# Designing a minibinder against a DUF7691 domain-containing protein

The target is a DUF7691 domain-containing protein from Armatimonas.

Target sequence: MGYGLMVHSVDLDKILALCGSGNDTVRRSISGRFRQQIIQRNNDLDLSNERGEPSIFEGIRHLIMGGEKTLPGFVYSYAFEYLVEFYAKTLDNSLFYTCKFDWLREEIGEQLRAAGAVVEMDSLLFERPIDAPAPDDFPVYGHWKAAAAAASIAPLRAVENKSEELAAILAWCEFAASRGEGIVGYYY

Starting binder: SEKEERYRRVAVNFLTNATKHLADFADALENEGLSEEEIEEYEDQALGMIMTYQLQVEEVERLN

Computed backbone of the complex, before any changes:
């Protein structure tokens, strides 16, 4: 898989209320819905029992059921993505598929700042919405709150001759705002 | 619309009944010789599909 940004429009309040809720029915549903994908990812990451590596299934349980989070940060990065994907609509990331991390932060980040947007690229990449150990490698993740996405529409619309990338981000903000949702980003 | 409301009522009833029948599904899997661990995994998959459809029904309500 190449490096790139994935983005999701999601009801963040619902996701955050789920975390620590103890809702075992939803935990089972998420783990079941994505079972084959989680098994494949555990295998790809060499998280087998033979190596003593923690399972992404356990990460999902920790996030939803609460308690001490003793797994490596990257396990929670993957686990949280499944919580997000269960409720989310994936946004069009076609312009950000296979892009360099520094280009995203520096070039696109500067375009957002120059536009006066409330959303910032570093927030989408690093401002984690949950209380879990931080990853020390990719994937990294972060979010834009619903209010921030909505507040960014006017300044992004006002940019003359905007890049295709800014136009895509404007579309993300418009989509999320129309649903009262936030945006979650994952960079692989 | 009135048609969308009738659809939602039918879909909710179907999903409620599907959830109630998970025990019958588990019994059928046991009769096929699956272990309790295997049964739980398939139950979780079925529950996940049911809840995914519930979210789609809720999306129709949200947009209306």
């Amino acid at each position: 898989m190449g490096y790139g940004l994935m983005v999701h429009s999601v009801d963040l309040d619902k996701i955050l209320a789920l975390c620590g809720s103890g809702n075992d029915t939803v935990r089972r549903s998420i783990s079941g819905r994505f079972r084959q994908q989680i098994i494949q990812r555990n295998n790809d990451l060499d998280l087998s029992n033979e190596r003593g590596e923690p399972s992404i299934f356990e990460g999902i349980r920790h996030l939803i059921m609460g308690g001490e989070k003793t797994l490596p940060g990257f396990v929670y990065s993957y686990a949280f993505e499944y919580l997000v994907e269960f409720y989310a609509k994936t946004l069009d990331n076609s312009l950000f598929y296979t892009c360099k991390f520094d280009w995203l932060r520096e070039e696109i980040g500067e375009q957002l700042r120059a536009a006066g947007a409330v959303v910032e690229m570093d927030s989408l990449l690093f401002e984690r919405p949950i209380d879990a150990p931080a990853p020390d490698d990719f994937p990294v993740y972060g979010h834009w709150k619903a209010a921030a996405a909505a507040a960014s529409i006017a300044p992004l619309r006002a940019v003359e001759n905007k890049s295709e990338e800014l136009a895509a981000i404007l579309a993300w903000c418009e989509f999320a705002a129309s649903r009262g949702e936030g945006i979650v980003g994952y960079y692989y | 619309s009135e048609k969308e409301e009738r659809y939602r009522r039918v879909a909710v009833n179907f999903l409620t009944n599907a959830t109630k029948h998970l025990a019958d599904f588990a019994d059928a899997l046991e009769n096929e010789g699956l272990s309790e661990e295997e049964i739980e995994e398939y139950e979780d998959q079925a529950l996940g599909m049911i809840m995914t459809y519930q979210l789609q029904v809720e999306e129709v309500e949200r947009l209306n």

All structures here are computed, and the effects on binding drawn from them are estimates that no experiment has checked.

1. What happens when the binder's second helix takes D44S, L47D and M51S? Prediction: binding is much weaker, so the starting design remains the baseline. There, Asp44 forms a salt bridge with target Arg28, Leu47 rests on target Thr25, and Met51 lies against target Val26, Ser29 and Phe86. The mutant cannot be placed reliably, plausibly because it gives up both charge pairing and hydrophobic contact.

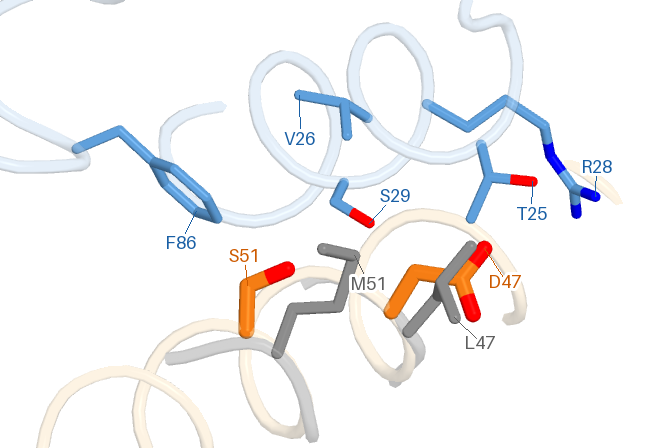
M51S and L47D overlaid on the baseline pose near target Thr25, Val26, Ser29 and Phe86, with old side chains gray, new ones orange and target residues blue. Only one of the repeated predictions is pictured each time, with dashes for its possible hydrogen bonds; the text goes by what most predictions agree on, which may be fewer bonds.

2. How do E58A and E59L fare, farther along that helix? Prediction: the mutant ranks far lower and is dropped. Binder Glu58 has no consistent partner, but Glu59 pairs with target Arg179. No dependable complex emerges; losing that salt bridge is a likely cause, though neither mutation is tested alone.

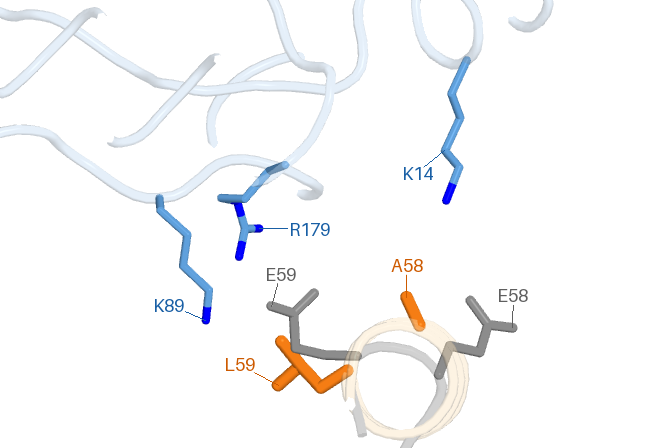
E59L and E58A overlaid on the baseline pose, with target Lys14, Lys89 and Arg179.

3. What do E41Q and Q45Y do, early in the second helix? Prediction: binding is essentially unchanged, and the baseline stays. Binder Gln41 still leans on target Arg35 but lacks glutamate's salt bridge. Whereas Gln45 sits against target Gly32 and Arg35, the bulkier tyrosine only grazes target Gly32 and Arg33.

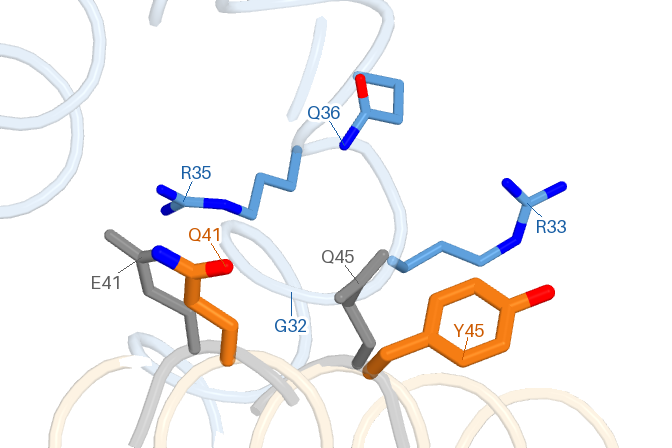
Q45Y and E41Q beside target Gly32, Arg33, Arg35 and Gln36.

4. What about E43R with Q45N? Prediction: binding is sharply reduced, and neither mutation is kept. In the baseline, binder Glu43 forms a salt bridge with target Arg28, while Gln45 meets target Gly32 and Arg35. The mutant's placement is uncertain, but arginine at 43 may turn attraction into repulsion.

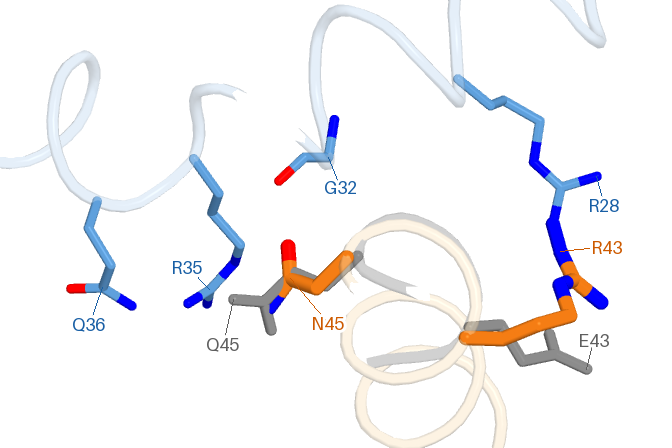
Q45N and E43R with target Arg28, Gly32, Arg35 and Gln36.

5. And if Q45N comes with E41Q? Prediction: binding is stronger, making this the new baseline. Binder Gln41 replaces the salt bridge to target Arg35 with a hydrogen bond, and the shorter Asn45 just brushes target Gly32. Elsewhere, Leu47 gains contact with target Ser29 and Thr52 hydrogen-bonds to target Arg33, while Arg62 loses its bond to the backbone of target Arg179. This result points to E43R as the previous mutant's likelier problem.

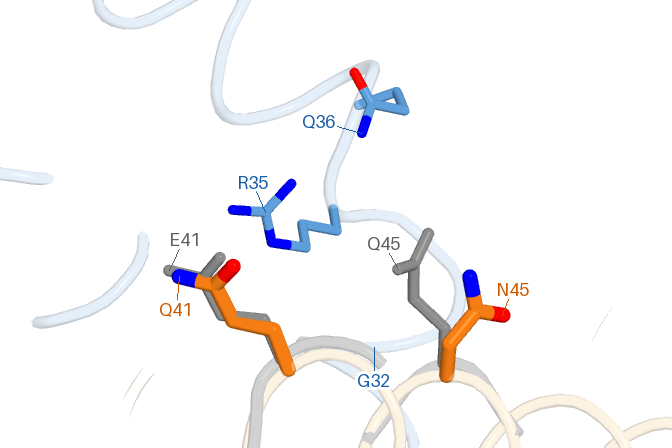
Q45N and E41Q beside target Gly32, Arg35 and Gln36.

6. How does the second helix respond to E37K and N45Q? Prediction: the mutant ranks lower and is set aside. Neither residue at binder position 37 holds a lasting contact. Gln45 returns to target Gly32 and Arg35 and Arg62 regains its hydrogen bond, but Leu47 leaves target Ser29. These exchanges do not clearly explain the decline.

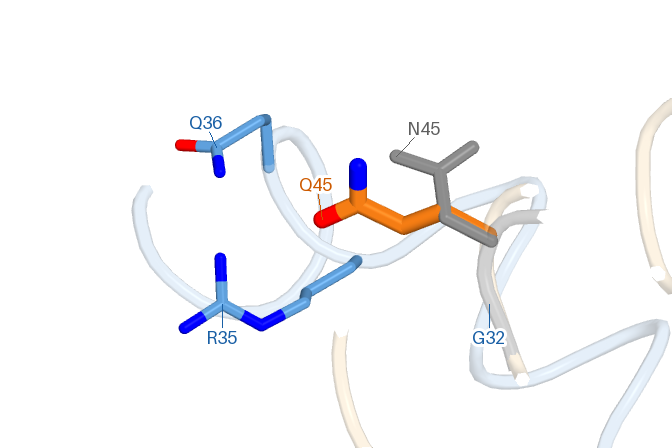
N45Q with target Gly32, Arg35 and Gln36.

7. What follows from L47I, G48A and R62L? Prediction: the combination is very damaging, and the baseline stands. Binder Leu47 lies against target Arg28 and Ser29, Gly48 skims target Ser29, Arg33 and Phe86, and Arg62 pairs with target Glu181. The mutant has no trustworthy pose. Altered branching, crowding by the added methyl group or the missing charge could each contribute.

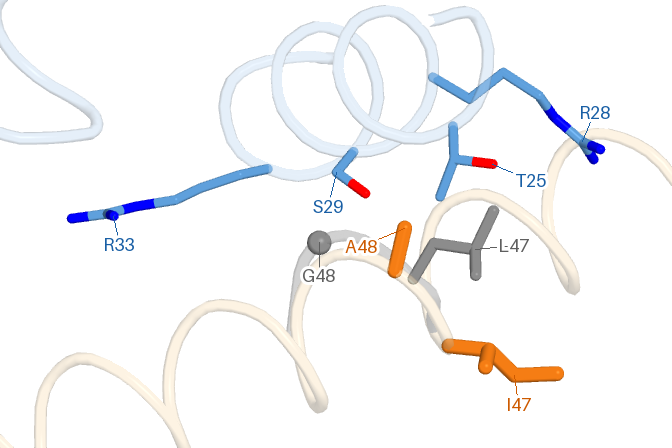
L47I and G48A overlaid on the baseline pose near target Thr25, Arg28, Ser29 and Arg33.

8. Where does a mutant with D44L and M51L rank? Prediction: far lower, so it is discarded. Leucine cannot reproduce the salt bridge from binder Asp44 to target Arg28, and it may fit target Val26, Ser29 and Phe86 less well than flexible, unbranched Met51. Without a reliable model of the complex, both reasons remain conjecture.

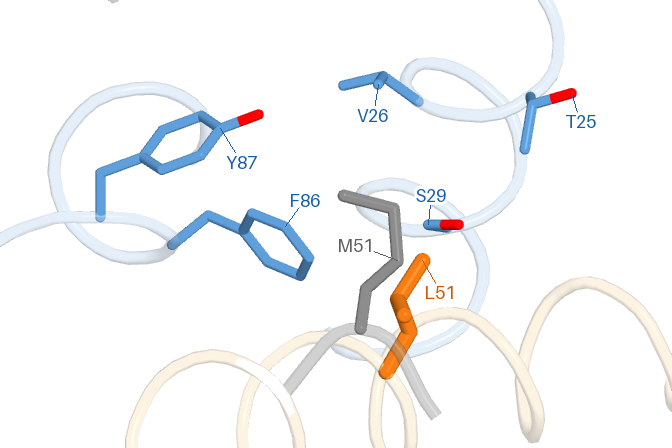
M51L overlaid on the baseline pose among target Thr25, Val26, Ser29, Phe86 and Tyr87.

9. What is the effect of L55N and E58D, late in the second helix? Prediction: binding is weaker, and the baseline holds. Binder Leu55 covers target Phe86 and Tyr87; asparagine keeps the tyrosine contact and hydrogen-bonds to the phenylalanine's backbone. Asp58 loses a faint touch on target Lys14. Contacts appear elsewhere, including a salt bridge from Glu59 to target Lys89, but Leu47, Met51 and Thr52 lose their links to target Ser29, Val26 and Arg33, respectively. The new polar bonds apparently do not compensate.

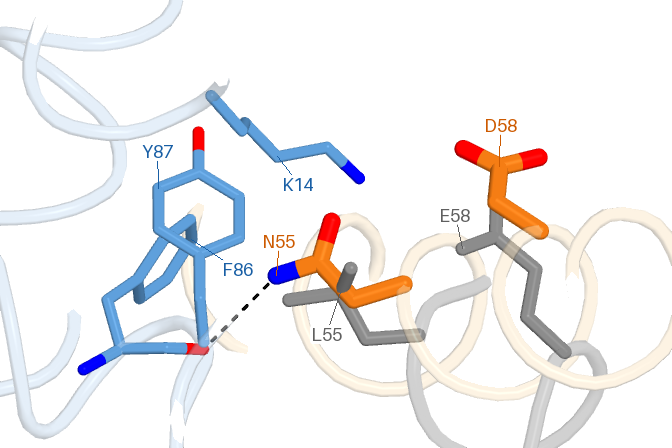
L55N and E58D with target Lys14, Phe86 and Tyr87.

10. How about L55A together with R62Q? Prediction: binding is greatly reduced, and the pair is rejected. The mutant finds no convincing position on the target. Alanine is probably too small to replace binder Leu55 against target Phe86 and Tyr87, and neutral glutamine cannot maintain the salt bridge from Arg62 to target Glu181.

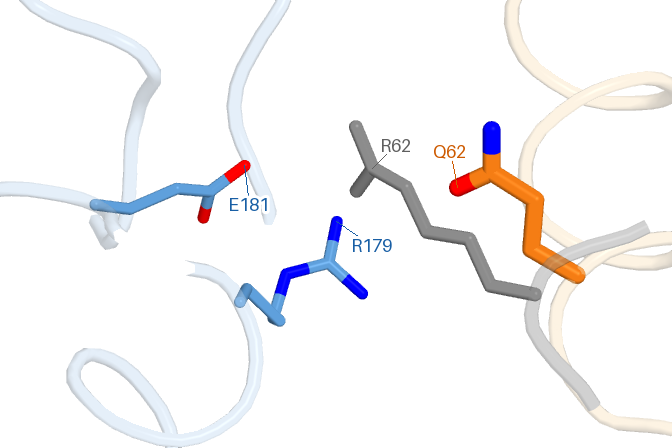
R62Q overlaid on the baseline pose beside target Arg179 and Glu181.

11. What if N45Q joins A28K, in the first helix, and L63E, in the terminal loop? Prediction: binding is much improved, and all three enter the baseline. Binder Gln45 settles against target Gly32 and Arg35, where asparagine only brushes the glycine. Positions 28 and 63 have no persistent target contact before or after. Since N45Q also appears in the lower-ranked sixth mutant, the contacts alone do not explain this gain.

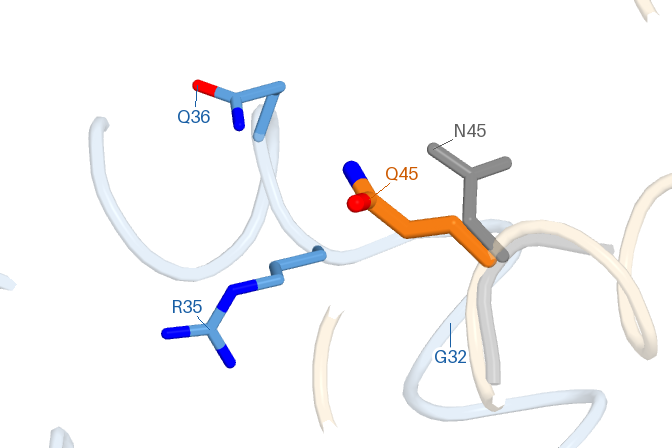
N45Q near target Gly32, Arg35 and Gln36.

12. What comes of shortening two side chains with Q45N and E59D? Prediction: this mutant ranks far lower and goes no further. Binder Asn45 withdraws from target Arg35, and Gln41 loses its hydrogen bond to that residue. Asp59 keeps the salt bridge to target Arg179 and adds one to target Lys89, while Arg62 recovers its backbone bond. The looser hold on target Arg35 may matter, but Q45N belongs to the improved fifth mutant, so the cause is unresolved.

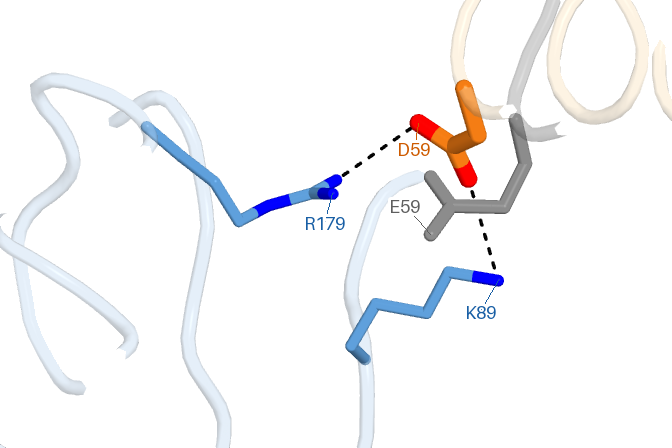
E59D with target Lys89 and Arg179.

13. How do E37Q, T52I and L55V act together? Prediction: they are highly damaging and are not retained. Binder position 37 still has no steady partner. Ile52 presses against target Arg33 and Phe86, which threonine hardly reaches, but Val55 keeps only target Tyr87 and loses Phe86. Like the earlier changes at 55, this suggests that leucine's hydrophobic reach matters, although Ile52 could share the blame.

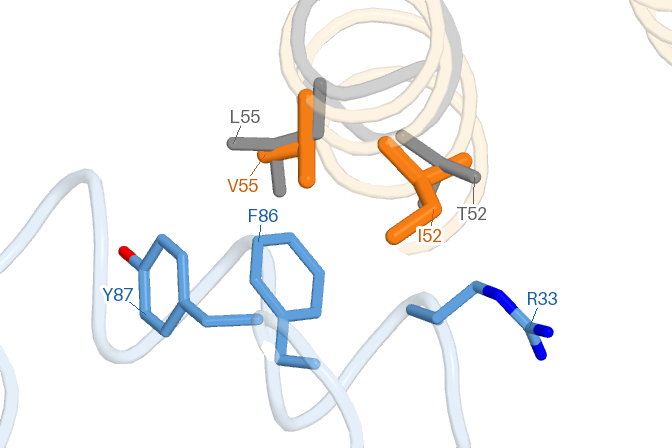
T52I and L55V beside target Arg33, Phe86 and Tyr87.

14. What results from removing two acidic groups with E40A and D44S? Prediction: binding is much weaker, leaving the baseline in place. Binder Glu40 lightly touches target Arg27 and Arg28, and alanine grazes only the latter. Ser44 still meets target Arg28 but without aspartate's salt bridge. Every mutant lacking Asp44 falls steeply, which suggests that its charge matters.

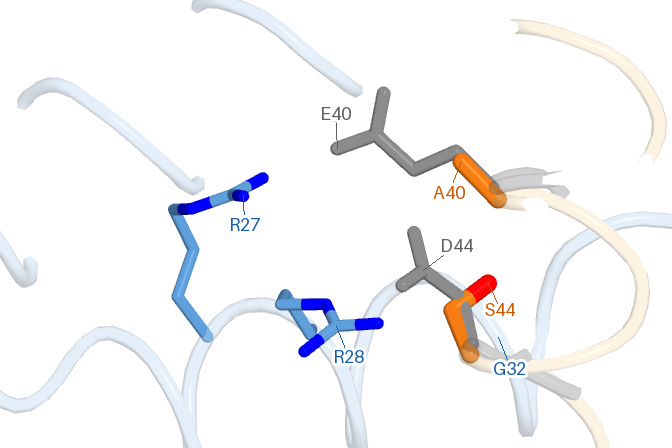
D44S and E40A near target Arg27, Arg28 and Gly32.

15. What do E37L and Q41R bring to the start of the second helix? Prediction: binding is improved, and both are kept. Unlike glutamate, binder Leu37 rests on target Glu50 and Arg51, perhaps along their hydrocarbon stems. Arg41 gives up glutamine's bond to target Arg35, instead hydrogen-bonding to the backbone of target Asn49 and lying against target Phe57. Binder Glu40 gains a salt bridge with target Arg51, and target Arg35 gains contact with binder Tyr42 and a hydrogen bond from Gln45. Although Leu47 leaves target Ser29, extending the interface onto the target's loop plausibly outweighs that loss.

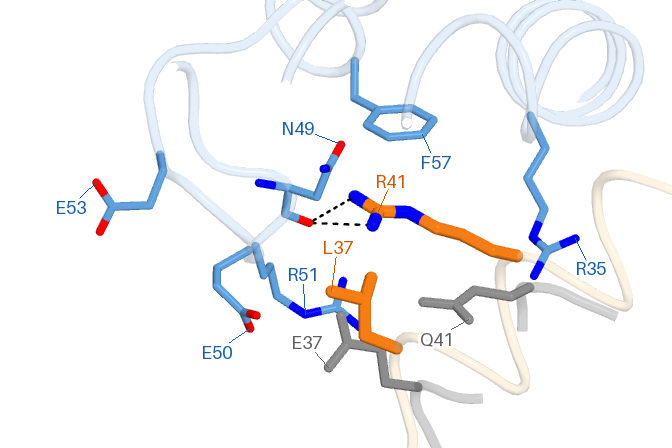
Q41R and E37L with target Arg35, Asn49, Glu50, Arg51 and Phe57.

This last mutant is the best design overall. It differs from the start by A28K, E37L, E41R and L63E, its predicted binding is far stronger, and its interface is modeled with confidence.

Final binder: SEKEERYRRVAVNFLTNATKHLADFADKLENEGLSELEIERYEDQALGMIMTYQLQVEEVEREN

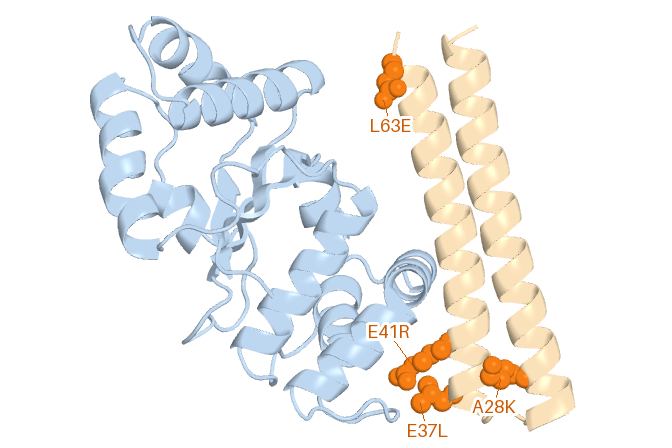
The final complex, with the target pale blue, the binder pale orange and side chains that differ from the start as orange spheres.

Against this target, the predictions favor a binding helix with a hydrophobic middle and charged flanks. In the middle, they favor binder Leu47 against target Arg28, flexible Met51 against target Val26, Ser29 and Phe86, and Leu55 across target Phe86 and Tyr87. On one flank, acidic Glu43 and Asp44 pair with target Arg28. On the other, Glu59 pairs with target Arg179, and Arg62 with target Glu181.

Near the start of the helix, the models favor hydrophobic Leu37, acidic Glu40 and long, hydrogen-bonding Arg41 facing the target's loop from Asn49 to Arg51. Binder Gln45 suits target Arg35 in the final design, though its advantage over asparagine may depend on the accompanying mutations.

The predictions argue against removing or reversing the flanking charges, shortening Leu55, or making the hydrophobic middle polar. Because every mutant combines mutations, these preferences for individual positions remain inferences.